Interviewer: What is the target, and where is its site?

Designer: It is a Bacteroidota cytochrome c of the mono- and diheme group, possibly a single domain. The site spans helices and loops, mixing hydrophobic and charged side chains.

Interviewer: The target sequence is: MKKIILTGVALSAALSFLAAQTKKPVAGSSVARGKKVYEQYCLTCHQVDGSGVPHLNPPLIKTTFVLGEKPALVQVILKGMQSSVPIDDEYYSNNMPPHNFLKDQEIADVLTYVRNNFGNKAGAVTAAEVKAIRAKN

The starting binder, a nanobody, is: EVQLVESGGGLVQAGGSLRLSCAASGSIDIYLDSRWYRQAPGKQRELVASINSRGITKYVDSVKGRFTISRDNAENTLYLQMNSLKPEDTAVYYCWDLILTYDIEPYWGQGTQVTVSS

Predicted structure:
Amino acid sequence: MKKIILTGVALSAALSFLAAQTKKPVAGSSVARGKKVYEQYCLTCHQVDGSGVPHLNPPLIKTTFVLGEKPALVQVILKGMQSSVPIDDEYYSNNMPPHNFLKDQEIADVLTYVRNNFGNKAGAVTAAEVKAIRAKN
Amino acid sequence: EVQLVESGGGLVQAGGSLRLSCAASGSIDIYLDSRWYRQAPGKQRELVASINSRGITKYVDSVKGRFTISRDNAENTLYLQMNSLKPEDTAVYYCWDLILTYDIEPYWGQGTQVTVSS
Repeated sequence: MKKIILTGVALSAALSFLAAQTKKPVAGSSVARGKKVYEQYCLTCHQVDGSGVPHLNPPLIKTTFVLGEKPALVQVILKGMQSSVPIDDEYYSNNMPPHNFLKDQEIADVLTYVRNNFGNKAGAVTAAEVKAIRAKN
Repeated sequence: EVQLVESGGGLVQAGGSLRLSCAASGSIDIYLDSRWYRQAPGKQRELVASINSRGITKYVDSVKGRFTISRDNAENTLYLQMNSLKPEDTAVYYCWDLILTYDIEPYWGQGTQVTVSS
């Protein structure tokens, strides 16, 4: 009797755990694709939680850049950003290298992920918006 | 090339008002972060006020309630309205803009002198 009850509780917990895991990547197919781009190209500097590294690499959590103008964010990805540019009144010593080798859709997806992860809530970025900015370069 | 030119400085008696202007020229897409700094003789340059592209403003405590930063994007001009001026506000005032052209780059103006006599 007690072993059967424990087995039933464990099975229910396992099903709840599986349901929770399957819900996370559904925030949008753009967000799910963007997470993969982030893990491959961004995570090493900005960290798994978007916290960056104090004084070295800026955070992505609720910064004016991340929550602000989409054309500026797209240019940061395409052209990089020098350490002379402050982030919310702080300077970080590492330059961000350009990532213009990424496709328009990959840039749109990673920016959509960043703008809707780490506690951020902001509008999506589309491949058409990225294409338009890239064409100015 | 972007250039920033300040104007509106001068000599004013304590309690008076001045409005500083910072006119930007060149090919500007977006003003990301606009600021006024000041540097008094023998002191380090300090932030006075900032306004971002969303219109969010910040002020150093010593000027809150007396100074107002604003931007007119149609005129490409940043303003600092300075009311209830005090002798300790005497400084060279600099505008600073973080601007999207093709790149994101900061620009400085040349500075304008503000002198507040007692």

How do they meet?

Designer: All structures and binding effects here are computed, not measured, and may be mistaken. Numbering runs sequentially along each chain, without an antibody scheme. The binder's CDR3 covers target F65, P71, A72 and V85, while CDR1 and CDR2 meet target E69.

Interviewer: Binder D103, in CDR3, lies against target K79 and forms a salt bridge with it. Would D103→R leave binding unaffected?

Designer: No, predicted binding rises, and this candidate becomes the incumbent, the design to build on. Arginine loses the bridge but still rests on K79. Binder K58, L100 and P106 gain contacts with target D89, A72 and S84 respectively, which may outweigh that loss.

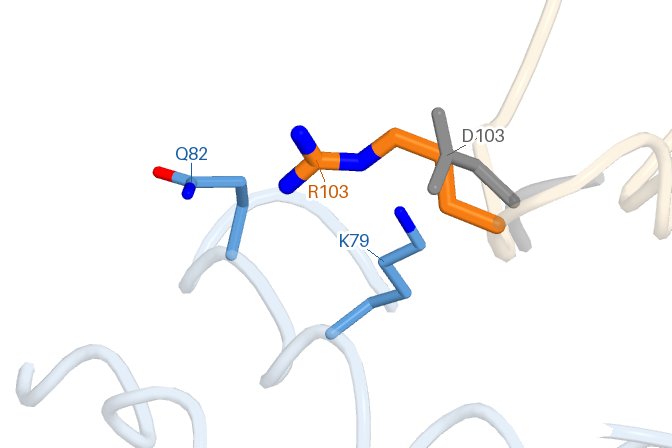
D103→R beside target K79 and Q82, with the old side chain gray, the new one orange and target residues blue. Throughout, dashed lines are the polar contacts of just the one model drawn; the description keeps to bonds found in a majority of the models.

Interviewer: Binder R54, in CDR2, grazes target E69, and I104, in CDR3, touches target F65, A72 and V85. What is your verdict on R54→T with I104→L?

Designer: Unfavourable; modelled binding goes down. T54 has no steady contact, and L104 keeps only F65, which binder L32 gains and L98 loses. Leucine may fit this hydrophobic patch less well, though neither substitution is isolated.

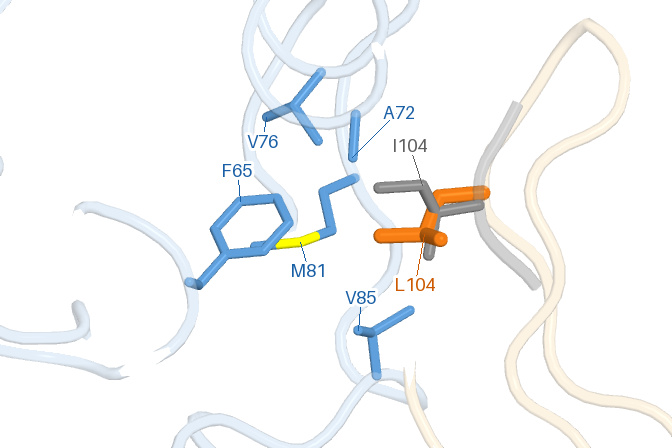
I104→L among target F65, A72, V76, M81 and V85.

Interviewer: Binder L98, in CDR3, sits on target F65 and V85. Say whether L98→A raises binding.

Designer: It doesn't; predicted binding falls sharply. No reliable bound arrangement emerges. Alanine is probably too short to cover that hydrophobic surface.

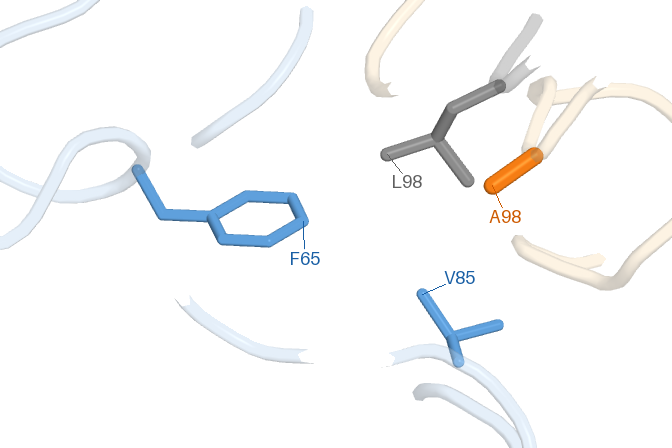
L98→A beside target F65 and V85.

Interviewer: In CDR1, I30 touches target E69 and P71, and L32 touches target E69 and A72. Explain what I30→V with L32→R does.

Designer: The pair greatly impairs computed binding, leaving the binder's placement uncertain. Shortening one hydrophobic side chain or crowding in a large charged one could each be responsible.

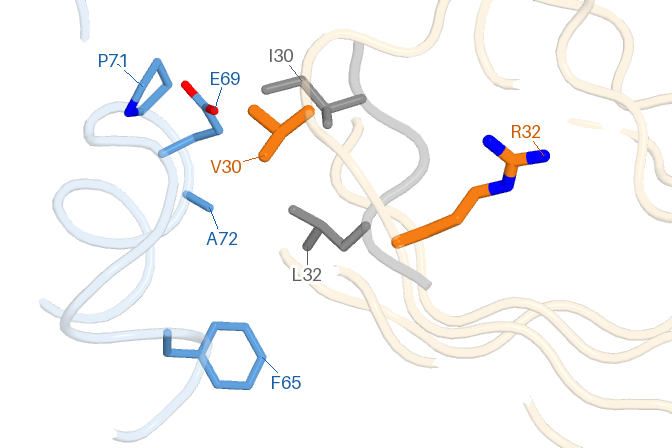
I30→V and L32→R near target F65, E69, P71 and A72.

Interviewer: Binder I30 rests on target E69 and P71, while binder R35 forms a salt bridge with target D89. Is binding better after I30→R with R35→D?

Designer: No, it is predicted to be far worse, with no dependable complex. Aspartate would plausibly repel D89, and arginine may disrupt the packing at P71, but their shares are unknown.

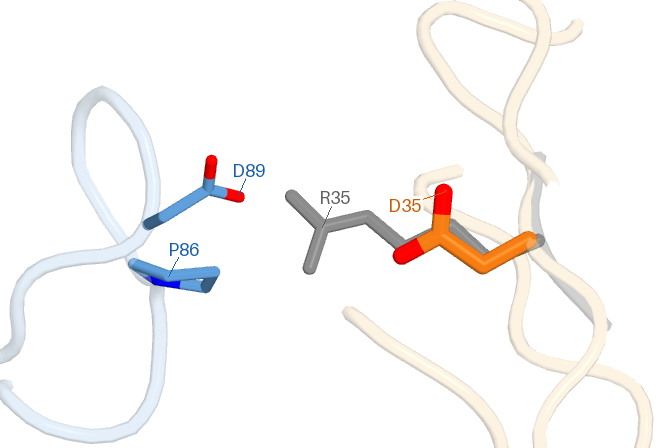
R35→D near target P86 and D89, with the candidate laid onto the earlier design's pose.

Interviewer: In CDR3, Y102 brushes target Q75, K79 and N137, and R103 leans on K79. Would Y102→D with R103→D leave binding unaffected?

Designer: No, expected binding drops steeply. D102 makes backbone hydrogen bonds to Q75 and K79, and D103 regains its salt bridge, but binder I104 and P106 lose target V85 and S84 respectively. Matching the lysine's charge apparently cannot replace that packing.

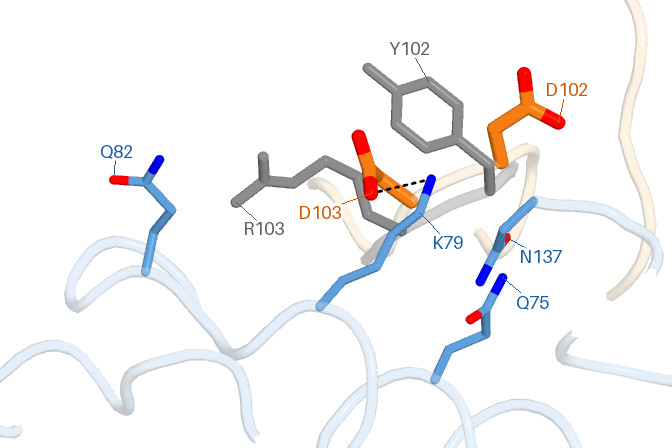
Y102→D and R103→D near target Q75, K79, Q82 and N137.

Interviewer: CDR1's D29 forms a salt bridge with target K136, and CDR3's P106 touches target S84. How do you judge D29→Y with P106→V?

Designer: Favourably; predicted binding goes up, and both enter the incumbent. Y29 lies against target P71 and K136, V106 meets target V85, and binder I104 gains target V76. Binder K58 loses its bridge, and L98 loses V85. Broader nonpolar contact may explain the gain, through either substitution or both.

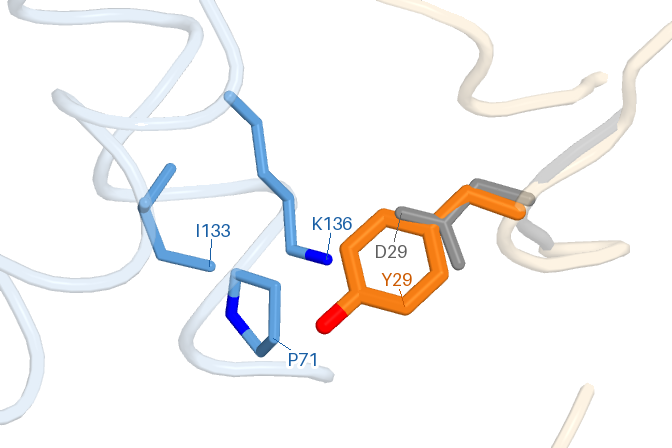
D29→Y beside target P71, I133 and K136.

Interviewer: Binder L98 now touches target F65, and L100 covers target P71, A72 and Q75. Does L98→E with L100→I raise binding?

Designer: It doesn't; modelled binding is much lower, and no trustworthy placement is found. Burying a charge against F65 is probably costly, consistent with the alanine result, though isoleucine's branching could also hurt.

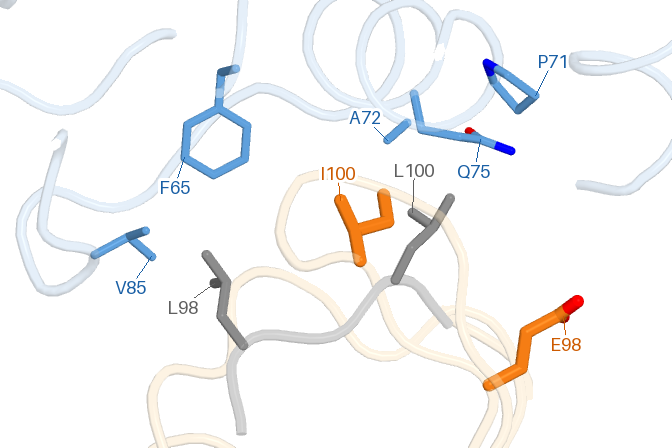
L98→E and L100→I near target F65, P71, A72, Q75 and V85.

Interviewer: Binder V106 rests on target V85. What does V106→K do?

Designer: It impairs predicted binding. Lysine contacts target S84 instead, and binder I104 loses target V76, although binder L98 regains V85. This loop seems to prefer a nonpolar neighbour.

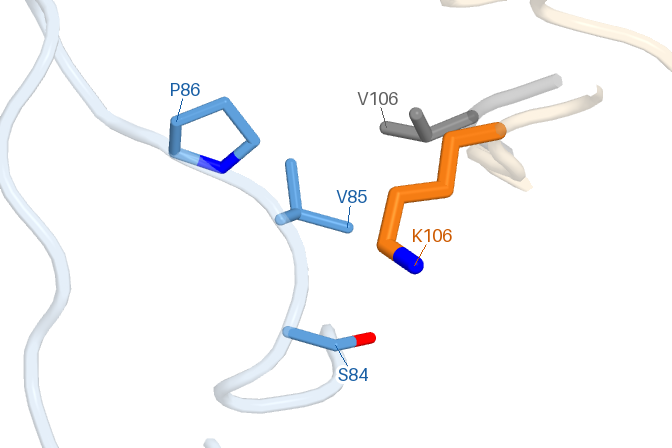
V106→K beside target S84, V85 and P86.

Interviewer: Binder R103 touches target K79, and I104 nestles among target F65, A72, V76, M81 and V85. Is binding better after R103→I with I104→K, or not?

Designer: It is computed to be much worse, without a credible bound structure. A lysine buried in that hydrophobic patch is the likely problem, but losing the arginine may contribute.

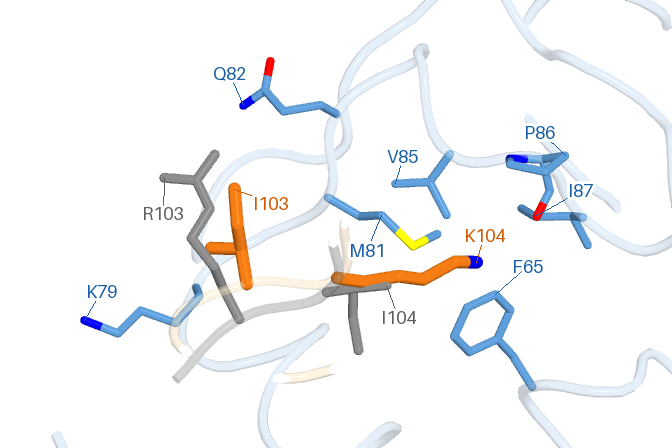
R103→I and I104→K near target F65, K79, M81 and V85, with the candidate laid onto the earlier design's pose.

Interviewer: Binder Y29 contacts target P71 and K136, and I30 contacts target E69 and P71. Is it true that Y29→S with I30→T leaves binding unaffected?

Designer: No, a large drop is predicted. S29 has no lasting contact, and T30 only skims E69. Binder S53 loses E69 and I104 loses target V76, although binder K58 and L98 recover contacts. Small polar side chains presumably cannot cover the surface around P71.

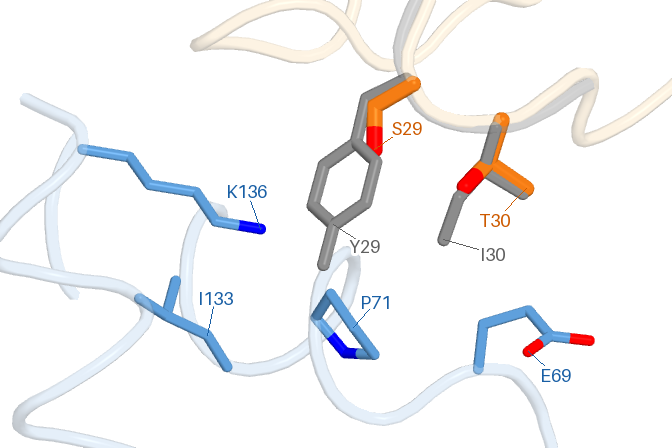
Y29→S and I30→T near target E69, P71, I133 and K136.

Interviewer: CDR2's S53 hydrogen-bonds to target E69, and binder L100 lies over target P71, A72 and Q75. What verdict would you give S53→R with L100→E?

Designer: Strongly unfavourable; expected binding plunges, and the model settles on no clear complex. Arginine may be too bulky for serine's place, and glutamate may suit the nonpolar helix surface poorly.

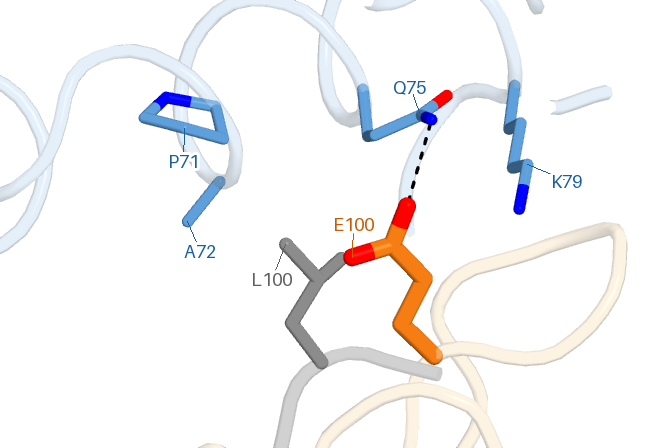
L100→E beside target P71, A72, Q75 and K79.

Interviewer: Binder I30 sits against target E69 and P71, and Y102 makes a backbone hydrogen bond to target Q75. Say whether I30→T with Y102→D raises binding.

Designer: It doesn't; it lowers predicted binding. D102 keeps that bond and forms a salt bridge with target K79, but binder R103 now brings a like charge near that lysine. T30 hardly reaches E69, and binder Y29, L32 and S53 each lose some packing, while K58 and L98 regain contacts. The looser fit around CDR1 may outweigh the gains.

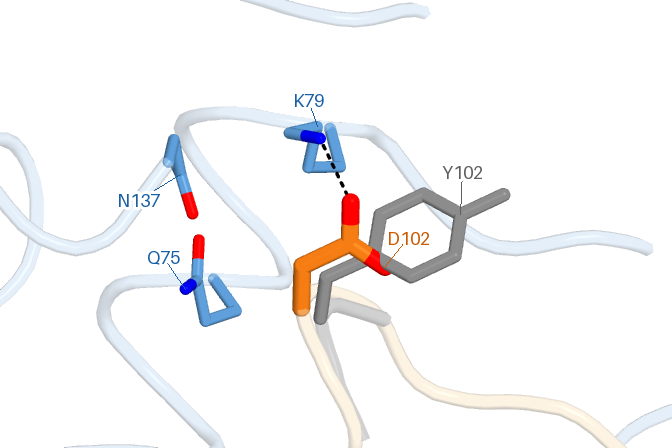
Y102→D beside target Q75, K79 and N137.

Interviewer: Binder I104 touches target F65, A72, V76, M81 and V85, and binder V106 also touches V85. Explain what I104→V with V106→L does.

Designer: It enhances modelled binding, so this candidate becomes the incumbent. V104 keeps F65, A72 and M81, while L106 only grazes target S84, V85 and P86. These sparser contacts don't explain the improvement.

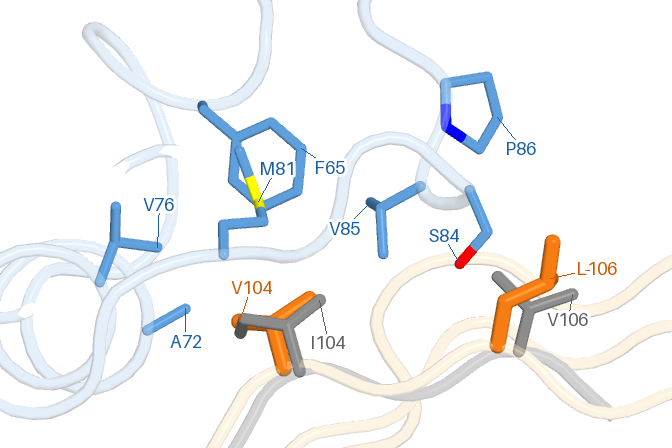
I104→V and V106→L among target F65, A72, V76, M81, S84, V85 and P86.

Interviewer: Binder Y29 lies on target P71 and K136, while Y102 bonds to target Q75 and leans on target K79. Is binding better after Y29→W with Y102→Q?

Designer: Better, yes, by prediction, and both are kept. W29 lies against Q75 and K136, and Q102 retains the backbone bond. Binder R103 gains a hydrogen bond to the K79 backbone, binder L106 replaces binder W96 on target P86, and binder V104 loses target A72. The larger ring or the adjusted CDR3 could account for the gain.

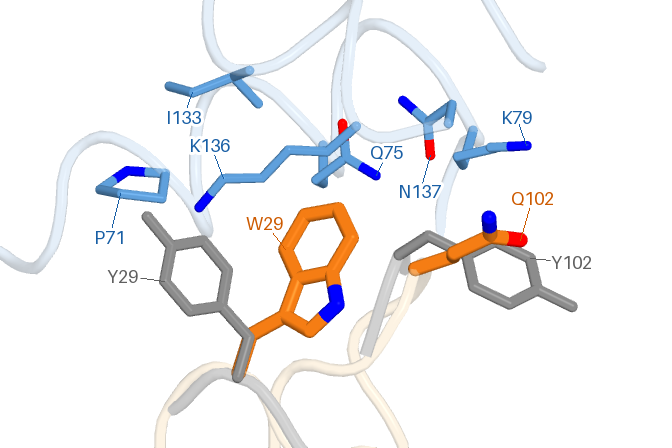
Y29→W and Y102→Q near target P71, Q75, K79, I133, K136 and N137.

Interviewer: Which candidate is best overall?

Designer: The one carrying D29→W, Y102→Q, D103→R, I104→V and P106→L relative to the start. It is predicted to bind far better than the starting design, with a confidently modelled interface.

Its sequence is: EVQLVESGGGLVQAGGSLRLSCAASGSIWIYLDSRWYRQAPGKQRELVASINSRGITKYVDSVKGRFTISRDNAENTLYLQMNSLKPEDTAVYYCWDLILTQRVELYWGQGTQVTVSS

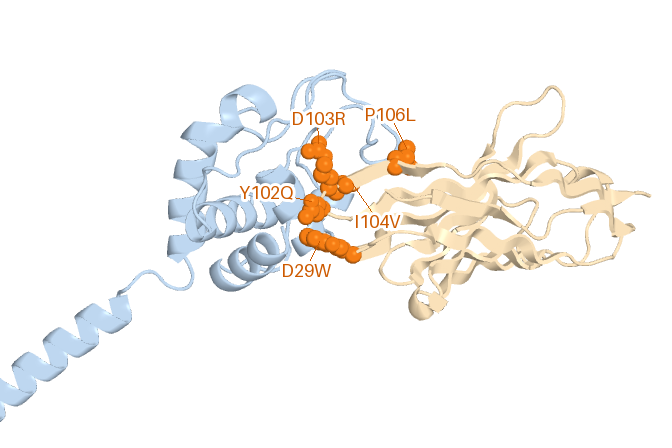
The whole final complex, with the target pale blue, the binder pale orange and side chains that differ from the start as orange spheres.

Interviewer: What does this target want from a binder?

Designer: The predictions favour a hydrophobic CDR3, with leucine at 98 on target F65, leucine at 100 over target P71 and A72, valine or isoleucine at 104 against target F65 and M81, and a nonpolar residue at 106. In CDR1 they favour a large aromatic at 29 beside target K136, with I30 and L32 retained.

The favoured polar contacts pair binder R35 with target D89, binder S53 with target E69, and binder Q102 with target Q75 through a backbone bond. Arginine is preferred over aspartate at 103. Since most substitutions come in pairs, many of these preferences are inferences.

The predictions argue against shrinking binder L98, putting charges at the hydrophobic positions, placing small polar residues at 29 and 30, and giving up packing to gain a salt bridge with target K79.